Tuning a minibinder against a mismatch-specific DNA glycosylase

The surface this binder covers, on a mismatch-specific DNA glycosylase from Actinomycetota, combines an exposed strand edge, a largely nonpolar patch around the N-terminal helix, and neighboring loops. The 63-residue binder pairs its first strand with that edge and sets two helices alongside. All structures and binding effects here are predictions from evaluating modelled interfaces, and none is measured.

Target sequence: MSDVLVGAGFSLQAPSRGADSIRVTAKPLRTLSDTVNSDMRLLLVGLNPSFHAADAGYGFAGPSNRFWPAALEAQIVSKERDSIHALQVDRVGMTDLVKKPTSKASELTDKQFRVGLARISRMCSWLRPKAVCVLGITGWRAALGDSKLSLGAQMTRLGGRPVYVLPNPSGLNAHTNHGDMVKRFRDLLDSV

Starting binder: MAIFKLLYERVRNANSVEITFANDNGDLVIYVNYEGEEMEFFRFKKDDDETEEELEEIYEELA

Predicted starting complex, target first:
């Protein structure tokens, strides 16, 4: 429960438990709120939100980000720039390894990646997405402490769920263009 | 449903809130207390066949 509330954008105090209830004091933080539920065929995991995405309320919001055009073309999603529609209609959820927005990814530490991965693993145990796709090999390697990990299907599971790693869709990623991203999304759909 | 995102968007301007997850005669209910005002934010009804398995998993995490 707390891992999902942290993903939703809350800082939590220790919960108190009643006979038939759990109460928690929560402070909303400036972040991009997760779009997750217990009926996901795919959970997408970004690195962390930009401030732009946090304020816009949907992920991958940068004008040069390759996610939405590629995901639409590959039919991962049926509507661009609408994370709620992706969840409710396409059964595609979205979260981030680190829920703290930054201007640059280099501001994030290996510890933040490890803590975030643990949170997502626990969340996956509860929500049970059919598969998890991490968008960025560098963050995945940092979180696991293993520089030899490669793109594609992973031996490591998150909350018992199968994991795939695809390239970071950021426009700053010079190694992956639109067509490459579409192909990888299509291959992902064939696997899940 | 994106229930937790909708909750966040409802209260994102608050300094803090109290969130209560409760079993009300088999229903899973989310209450929010915002500045002393309590409201029922959402109710997962026990008789909703489309979400019954999801309710059981949520109840197990809450218990």
């Amino acid at each position: 429960m707390s891992d999902v509330l942290v993903g939703a954008g809350f800082s939590l105090q220790a919960p108190s438990r009643g006979a038939d209830s759990i109460r928690v004091t929560a402070k909303p933080l400036r972040t991009l709120s997760d779009t997750v539920n217990s009926d996901m065929r795919l959970l997408l995991v970004g690195l962390n939100p930009s401030f732009h995405a946090a304020d816009a309320g949907y992920g991958f919001a940068g004008p040069s980000n390759r996610f939405w055009p590629a995901a639409l073309e590959a039919q991962i999603v049926s509507k661009e720039r609408d994370s709620i529609h992706a969840l409710q209609v396409d059964r595609v959820g979205m979260t981030d390894l680190v829920k703290k927005p930054t201007s640059k990814a280099s501001e994030l530490t290996d510890k933040q990646f490890r803590v975030g991965l643990a949170r997502i693993s626990r969340m996956c145990s509860w929500l049970r997405p059919k598969a998890v796709c991490v968008l960025g090999i560098t963050g995945w390697r940092a979180a696991l402490g293993d520089s030899k990990l490669s793109l594609g299907a992973q031996m490591t599971r998150l909350g018992g769920r199968p994991v795939y790693v695809l390239p970071n869709p950021s426009g700053l990623n010079a190694h992956t263009n639109h067509g490459d991203m579409v192909k990888r999304f299509r291959d992902l759909l064939d696997s899940v | 449903m994106a229930i937790f995102k909708l909750l966040y968007e409802r209260v994102r301007n608050a300094n803090s809130v109290e969130i209560t997850f409760a079993n009300d005669n088999g229903d899973l209910v989310i209450y929010v207390n915002y500045e002393g005002e309590e409201m029922e934010f959402f109710r997962f009804k026990k008789d909703d066949d489309e979400t019954e398995e999801e309710l059981e998993e949520i109840y197990e995490e809450l218990a």

Each mutant changes binder residues in the running best, initially the starting design, and is compared with it.

1. Q: What does Ile58→Val/Tyr59→Glu/Ala63→Ser do at the binder's C-terminal end?

A: It is predicted to be neutral and is not kept. The shorter Val58 leaves target Trp126 and only grazes target Met1 and Ile22. Position 63 loses its backbone hydrogen bond to target Arg17, but binder Glu61 gains one, perhaps compensating. Neither residue at 59 makes steady contact.

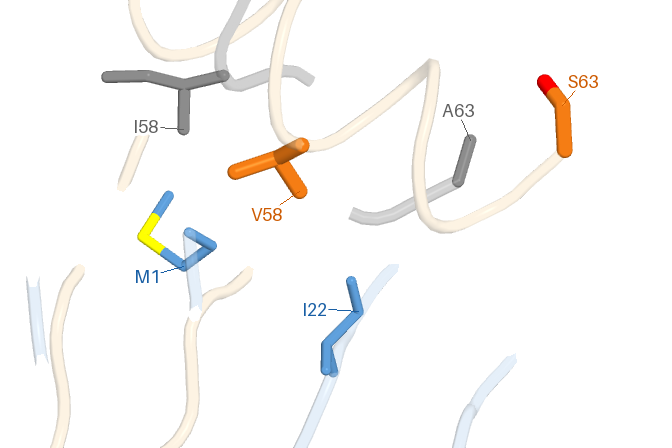
Ile58→Val/Ala63→Ser near target Met1 and Ile22, with the old binder overlaid on the new pose, old side chains gray, new ones orange and target residues blue. Throughout, dashed lines are the polar contacts of just the one model drawn; the text counts only contacts that most of the models share.

2. Q: How does Lys5→His/Asn15→Pro/Asn23→Leu fare in the first helix and strand?

A: Computed binding holds level, so the start stays. His5 keeps lysine's packing against target Thr35 and Ile84 and hydrogen-bonds to target Ser33 instead of Gly57. Position 15 remains peripheral, and Leu23 still pairs with target Asp20 through its backbone.

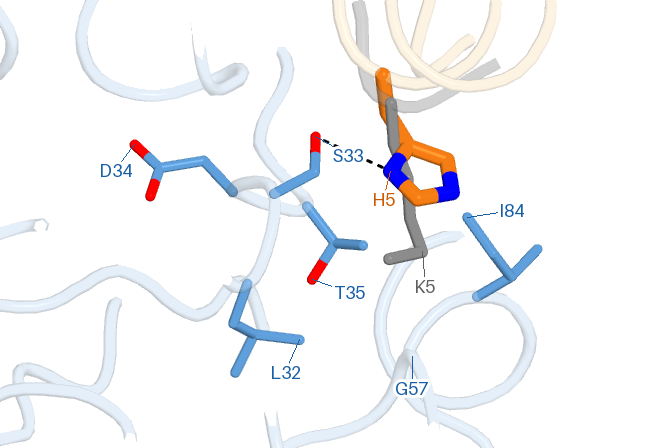
Lys5→His among target Ser33, Thr35, Gly57 and Ile84.

3. Q: What about Lys5→Gln/Ser16→Asn/Glu54→Tyr?

A: Predicted affinity is about the same, and nothing carries forward. Gln5 loses target Thr35 and Gly57, while Asn16 settles against target Thr25. In the second helix, Tyr54 trades a hydrogen bond to target Ser38 for contact with target Trp126. These exchanges may cancel.

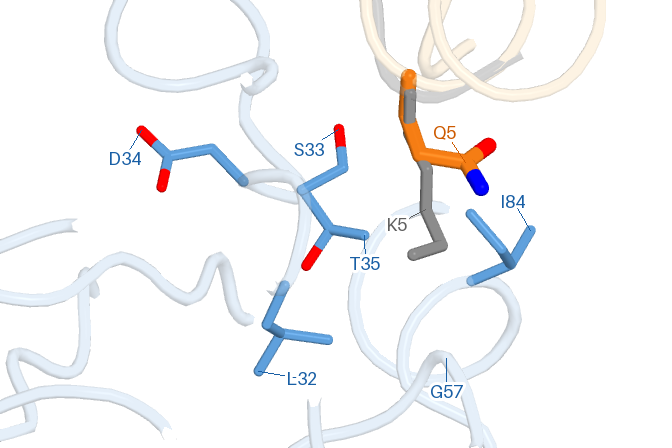
Lys5→Gln with target Ser33, Thr35, Gly57 and Ile84.

4. Q: What follows from Phe41→Leu/Glu54→Val/Ala63→Ser?

A: Predicted affinity decreases. Val54 loses target Ser38 and Ser63 loses the bond to target Arg17, but both losses also occur in neutral mutants, so they explain little. Position 41, in the third strand, has no steady target contact either way; shrinking it might disturb the binder's own core.

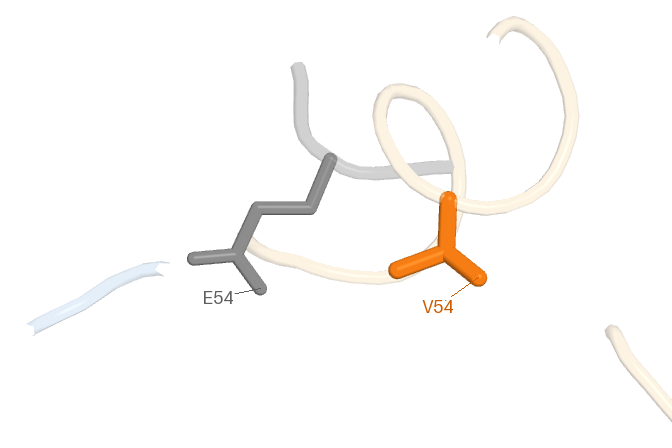
Glu54→Val, with the old binder overlaid on the new pose and no target residue near enough to draw.

5. Q: Does Glu54→Asp/Leu62→Ala/Ala63→Gln make a difference?

A: The set is predicted to be neutral, leaving the start in place. Ala62 retains leucine's contact with target Ile22 and its backbone bond to target Arg17, which Gln63 only brushes. The shorter Asp54 releases target Ser38, and binder Glu50 takes over that hydrogen bond.

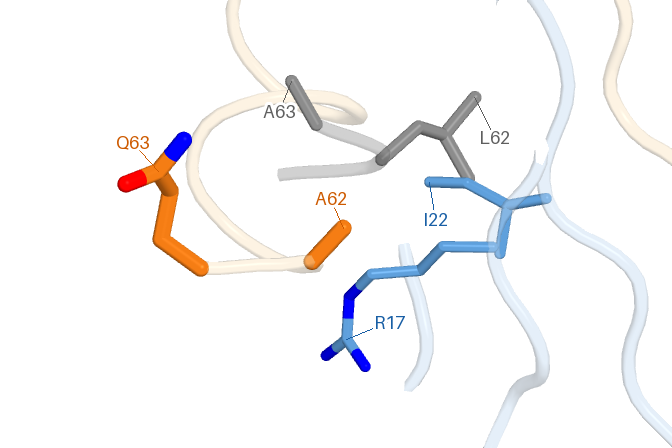
Leu62→Ala/Ala63→Gln beside target Arg17 and Ile22, with the old binder overlaid on the new pose.

6. Q: What happens with Phe4→His/Val17→Lys/Phe21→Ala?

A: The result is a large predicted loss. In the running best, Phe4 covers target Val4 and Leu5, Phe21 covers target Met1 and Leu5, and Val17 rests on target Ala26. The mutant cannot be placed reliably, so its contacts are unknown, but removing so much nonpolar surface is a plausible cause.

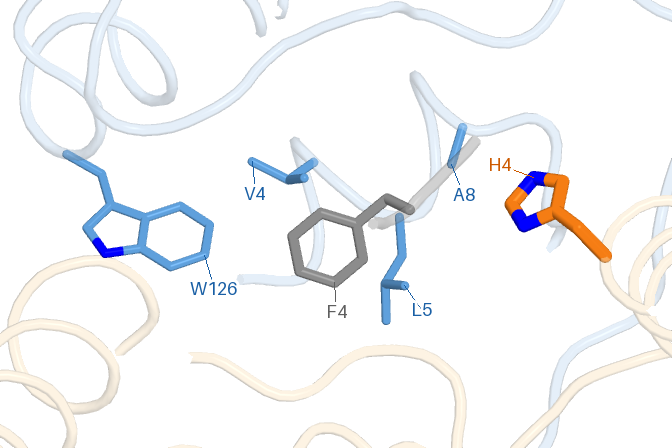
Phe4→His overlaid on the earlier design's pose, near target Val4, Leu5, Ala8 and Trp126.

7. Q: How does Leu7→Tyr/Glu18→Asp/Phe21→Ser compare?

A: Computed binding goes down sharply, again without a trustworthy pose. The original Leu7 lies against target Phe10, and Glu18 against target Arg23. This mutant and the previous one both put a small residue in place of Phe21, which suggests that the ring matters without isolating it.

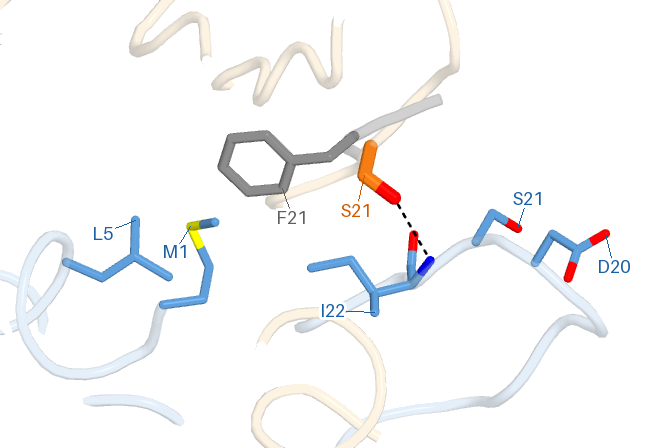
Phe21→Ser with target Met1, Leu5 and Ile22.

8. Q: What does Ala2→Met/Ile3→Thr/Lys46→Met do in the binder's loops?

A: Predicted affinity increases, and this becomes the running best. Position 2 gives up target Ile84 and Gln88, but two previously unengaged positions join the interface: Thr3 meets target Gln88, and Met46 meets target Trp126. Binder Phe4 also reaches target Ala8 and Val36. Uncharged, flexible methionine suits an aromatic ring, though no single change can take the credit.

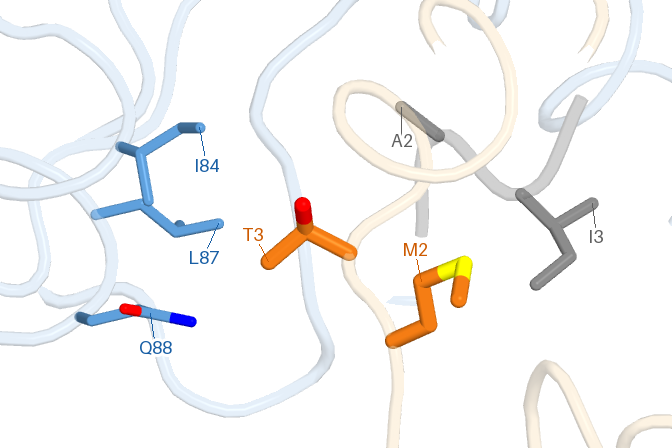
Ala2→Met/Ile3→Thr near target Ile84, Leu87 and Gln88, with the old binder overlaid on the new pose.

9. Q: Where does Asn15→Val/Phe21→His/Glu54→Phe lead?

A: It is computed to be strongly unfavorable. His21 keeps the strand pairing and adds a hydrogen bond to target Ile22, but loses target Leu5 and Val24; a polar ring probably suits that greasy patch poorly. Phe54 stays on target Trp126 but drops the bond glutamate now makes to the target Met1 backbone. Position 15 stays marginal.

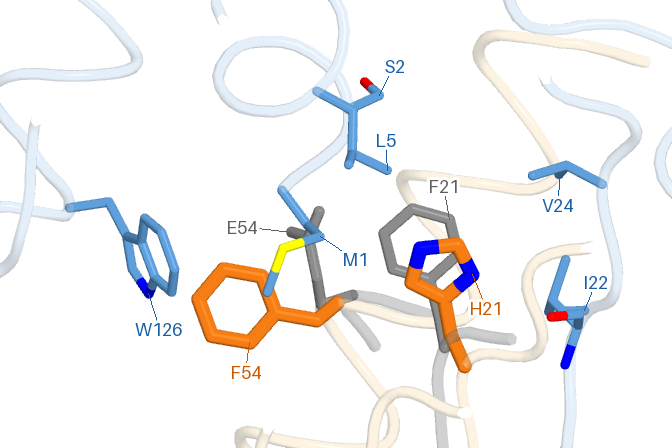
Phe21→His/Glu54→Phe with target Met1, Leu5, Ile22, Val24 and Trp126.

10. Q: What is the effect of Phe4→Asn/Glu18→Phe/Phe21→Tyr?

A: It is predicted to be deleterious. Asn4 exchanges packing on target Val4, Leu5, Ala8 and Val36 for a hydrogen bond to the target Asp34 backbone. Phe18 adds contact with target Thr25, and Tyr21 bonds to target Ser2 while leaving target Met1. Lost nonpolar contact at 4 and the added hydroxyl at 21 are both suspects.

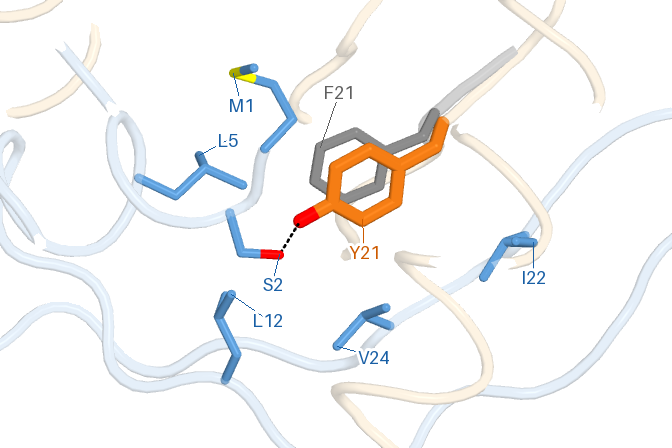
Phe21→Tyr among target Met1, Ser2, Leu5, Ile22 and Val24.

11. Q: And Val17→Tyr/Ile19→Tyr/Tyr59→Glu?

A: Predicted affinity decreases steeply. Both new tyrosines preserve strand pairing, and Tyr19 swaps packing on target Val24 for target Phe10. Glu59 leaves target Pro15 and Ser16 but forms a salt bridge with target Arg17. The contacts do not explain so large a drop; bulky rings may fit this strand less well than compact branched residues.

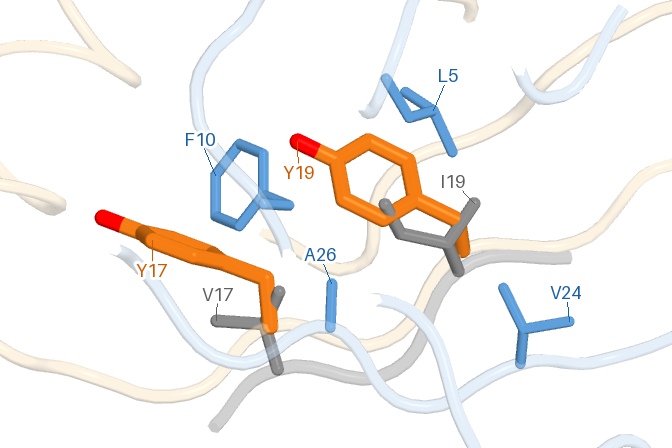
Val17→Tyr/Ile19→Tyr beside target Leu5, Phe10, Val24 and Ala26.

12. Q: How does Thr20→Val/Phe21→Tyr/Glu54→Phe turn out?

A: Computed binding goes down. Val20 still lies against target Arg23, and Tyr21 keeps phenylalanine's partners. However, Phe54 again loses target Met1, and binder Leu7, Tyr8 and Ile19 each shed some packing. The extra hydroxyl may nudge the interface out of position, though the change at 54 could also contribute.

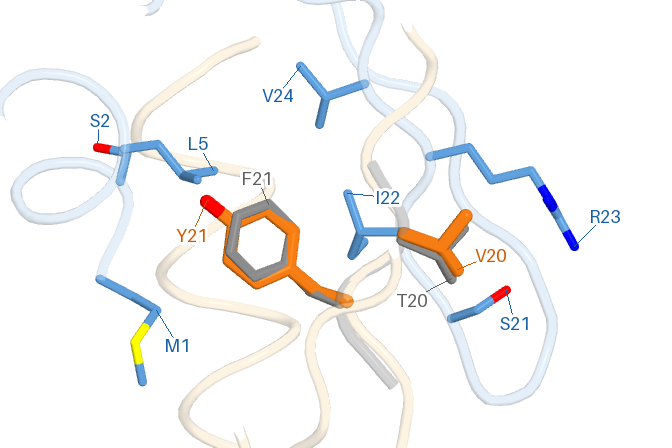
Thr20→Val/Phe21→Tyr with target Met1, Leu5, Ile22, Arg23 and Val24.

13. Q: What does Leu6→Gln/Tyr8→Trp/Leu62→Ile do in the helices?

A: It brings a predicted loss. Trp8 keeps a hydrogen bond to the target Leu29 backbone, but loses tyrosine's bond to target Thr31 and its packing on target Phe10 and Pro28, suggesting a poorer fit for the larger ring. Polar Gln6 leaves target Ile84, while Ile62 retains leucine's contacts and adds target Gln13.

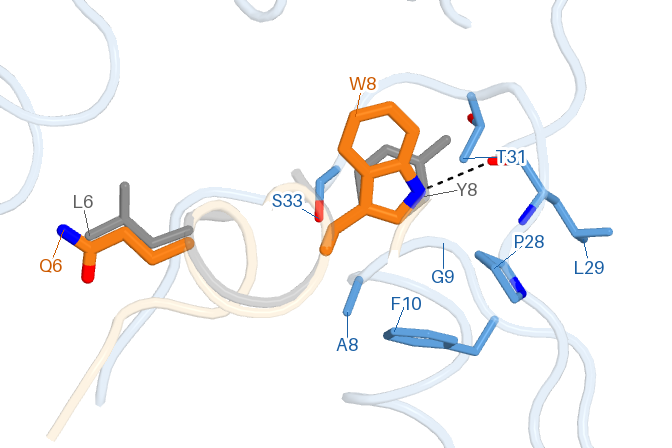
Leu6→Gln/Tyr8→Trp with target Phe10, Pro28, Leu29 and Thr31.

14. Q: What comes of Tyr8→Phe/Glu54→Ala/Ala63→Asn?

A: The combination is computed to be unfavorable. Phe8 preserves most of the ring packing but, lacking a hydroxyl, cannot bond to the backbone of target Leu29 and Thr31. Ala54 loses the bond to target Met1, and position 63 still only skims target Pro15. The missing hydrogen bonds are a likely cause.

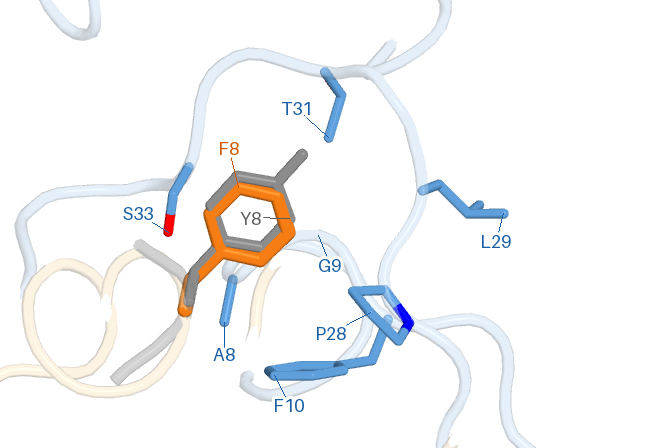
Tyr8→Phe beside target Phe10, Pro28, Leu29 and Thr31.

15. Q: How does Lys5→Tyr/Glu18→Gln/Glu61→Asp fare?

A: It is predicted to be beneficial and becomes the running best. Tyr5 keeps the hydrogen bond to the target Gly57 backbone and extends its packing to target Asp34. Gln18 stays against target Arg23. Asp61 still bonds to target Ser2, adds bonds to the backbone of target Met1 and Ser2, and avoids glutamate's close approach to target Asp3. Broader packing and less charge repulsion may both help.

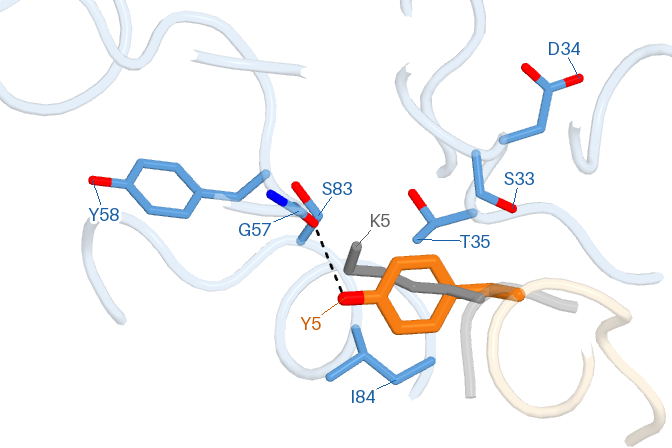
Lys5→Tyr among target Ser33, Asp34, Thr35, Gly57 and Ile84.

The best design overall is mutant 15, which carries Ala2→Met/Ile3→Thr/Lys46→Met together with Lys5→Tyr/Glu18→Gln/Glu61→Asp.

Final binder: MMTFYLLYERVRNANSVQITFANDNGDLVIYVNYEGEEMEFFRFKMDDDETEEELEEIYEDLA

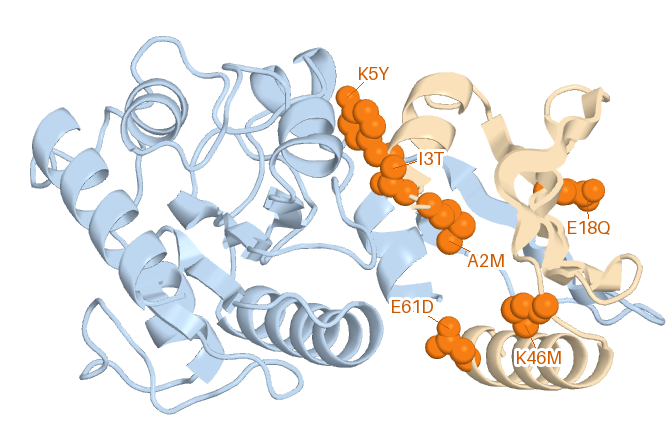
The final complex, with the target pale blue, the binder pale orange and side chains that differ from the start as orange spheres.

So what does this target want? The predictions favor a binder strand whose positions 17, 19, 21 and 23 pair with target Ala26, Val24, Ile22 and Asp20, with compact nonpolar side chains at 17 and 19 and phenylalanine at 21. On the first helix, they favor Phe4 over target Val4 and Leu5, nonpolar Leu7 and Val11 against target Phe10, and Tyr8, whose ring packs while its hydroxyl reaches the target backbone.

Around that center, predicted gains come with Thr3, Met46, Tyr5 and a short acid at 61 facing the target's N-terminus. Because the changes come in groups, each single-position preference is an inference. The predictions argue against small or polar replacements for binder Phe4 and Phe21, against tyrosine at 17, 19 or even 21, and against exchanging Tyr8 for phenylalanine or tryptophan.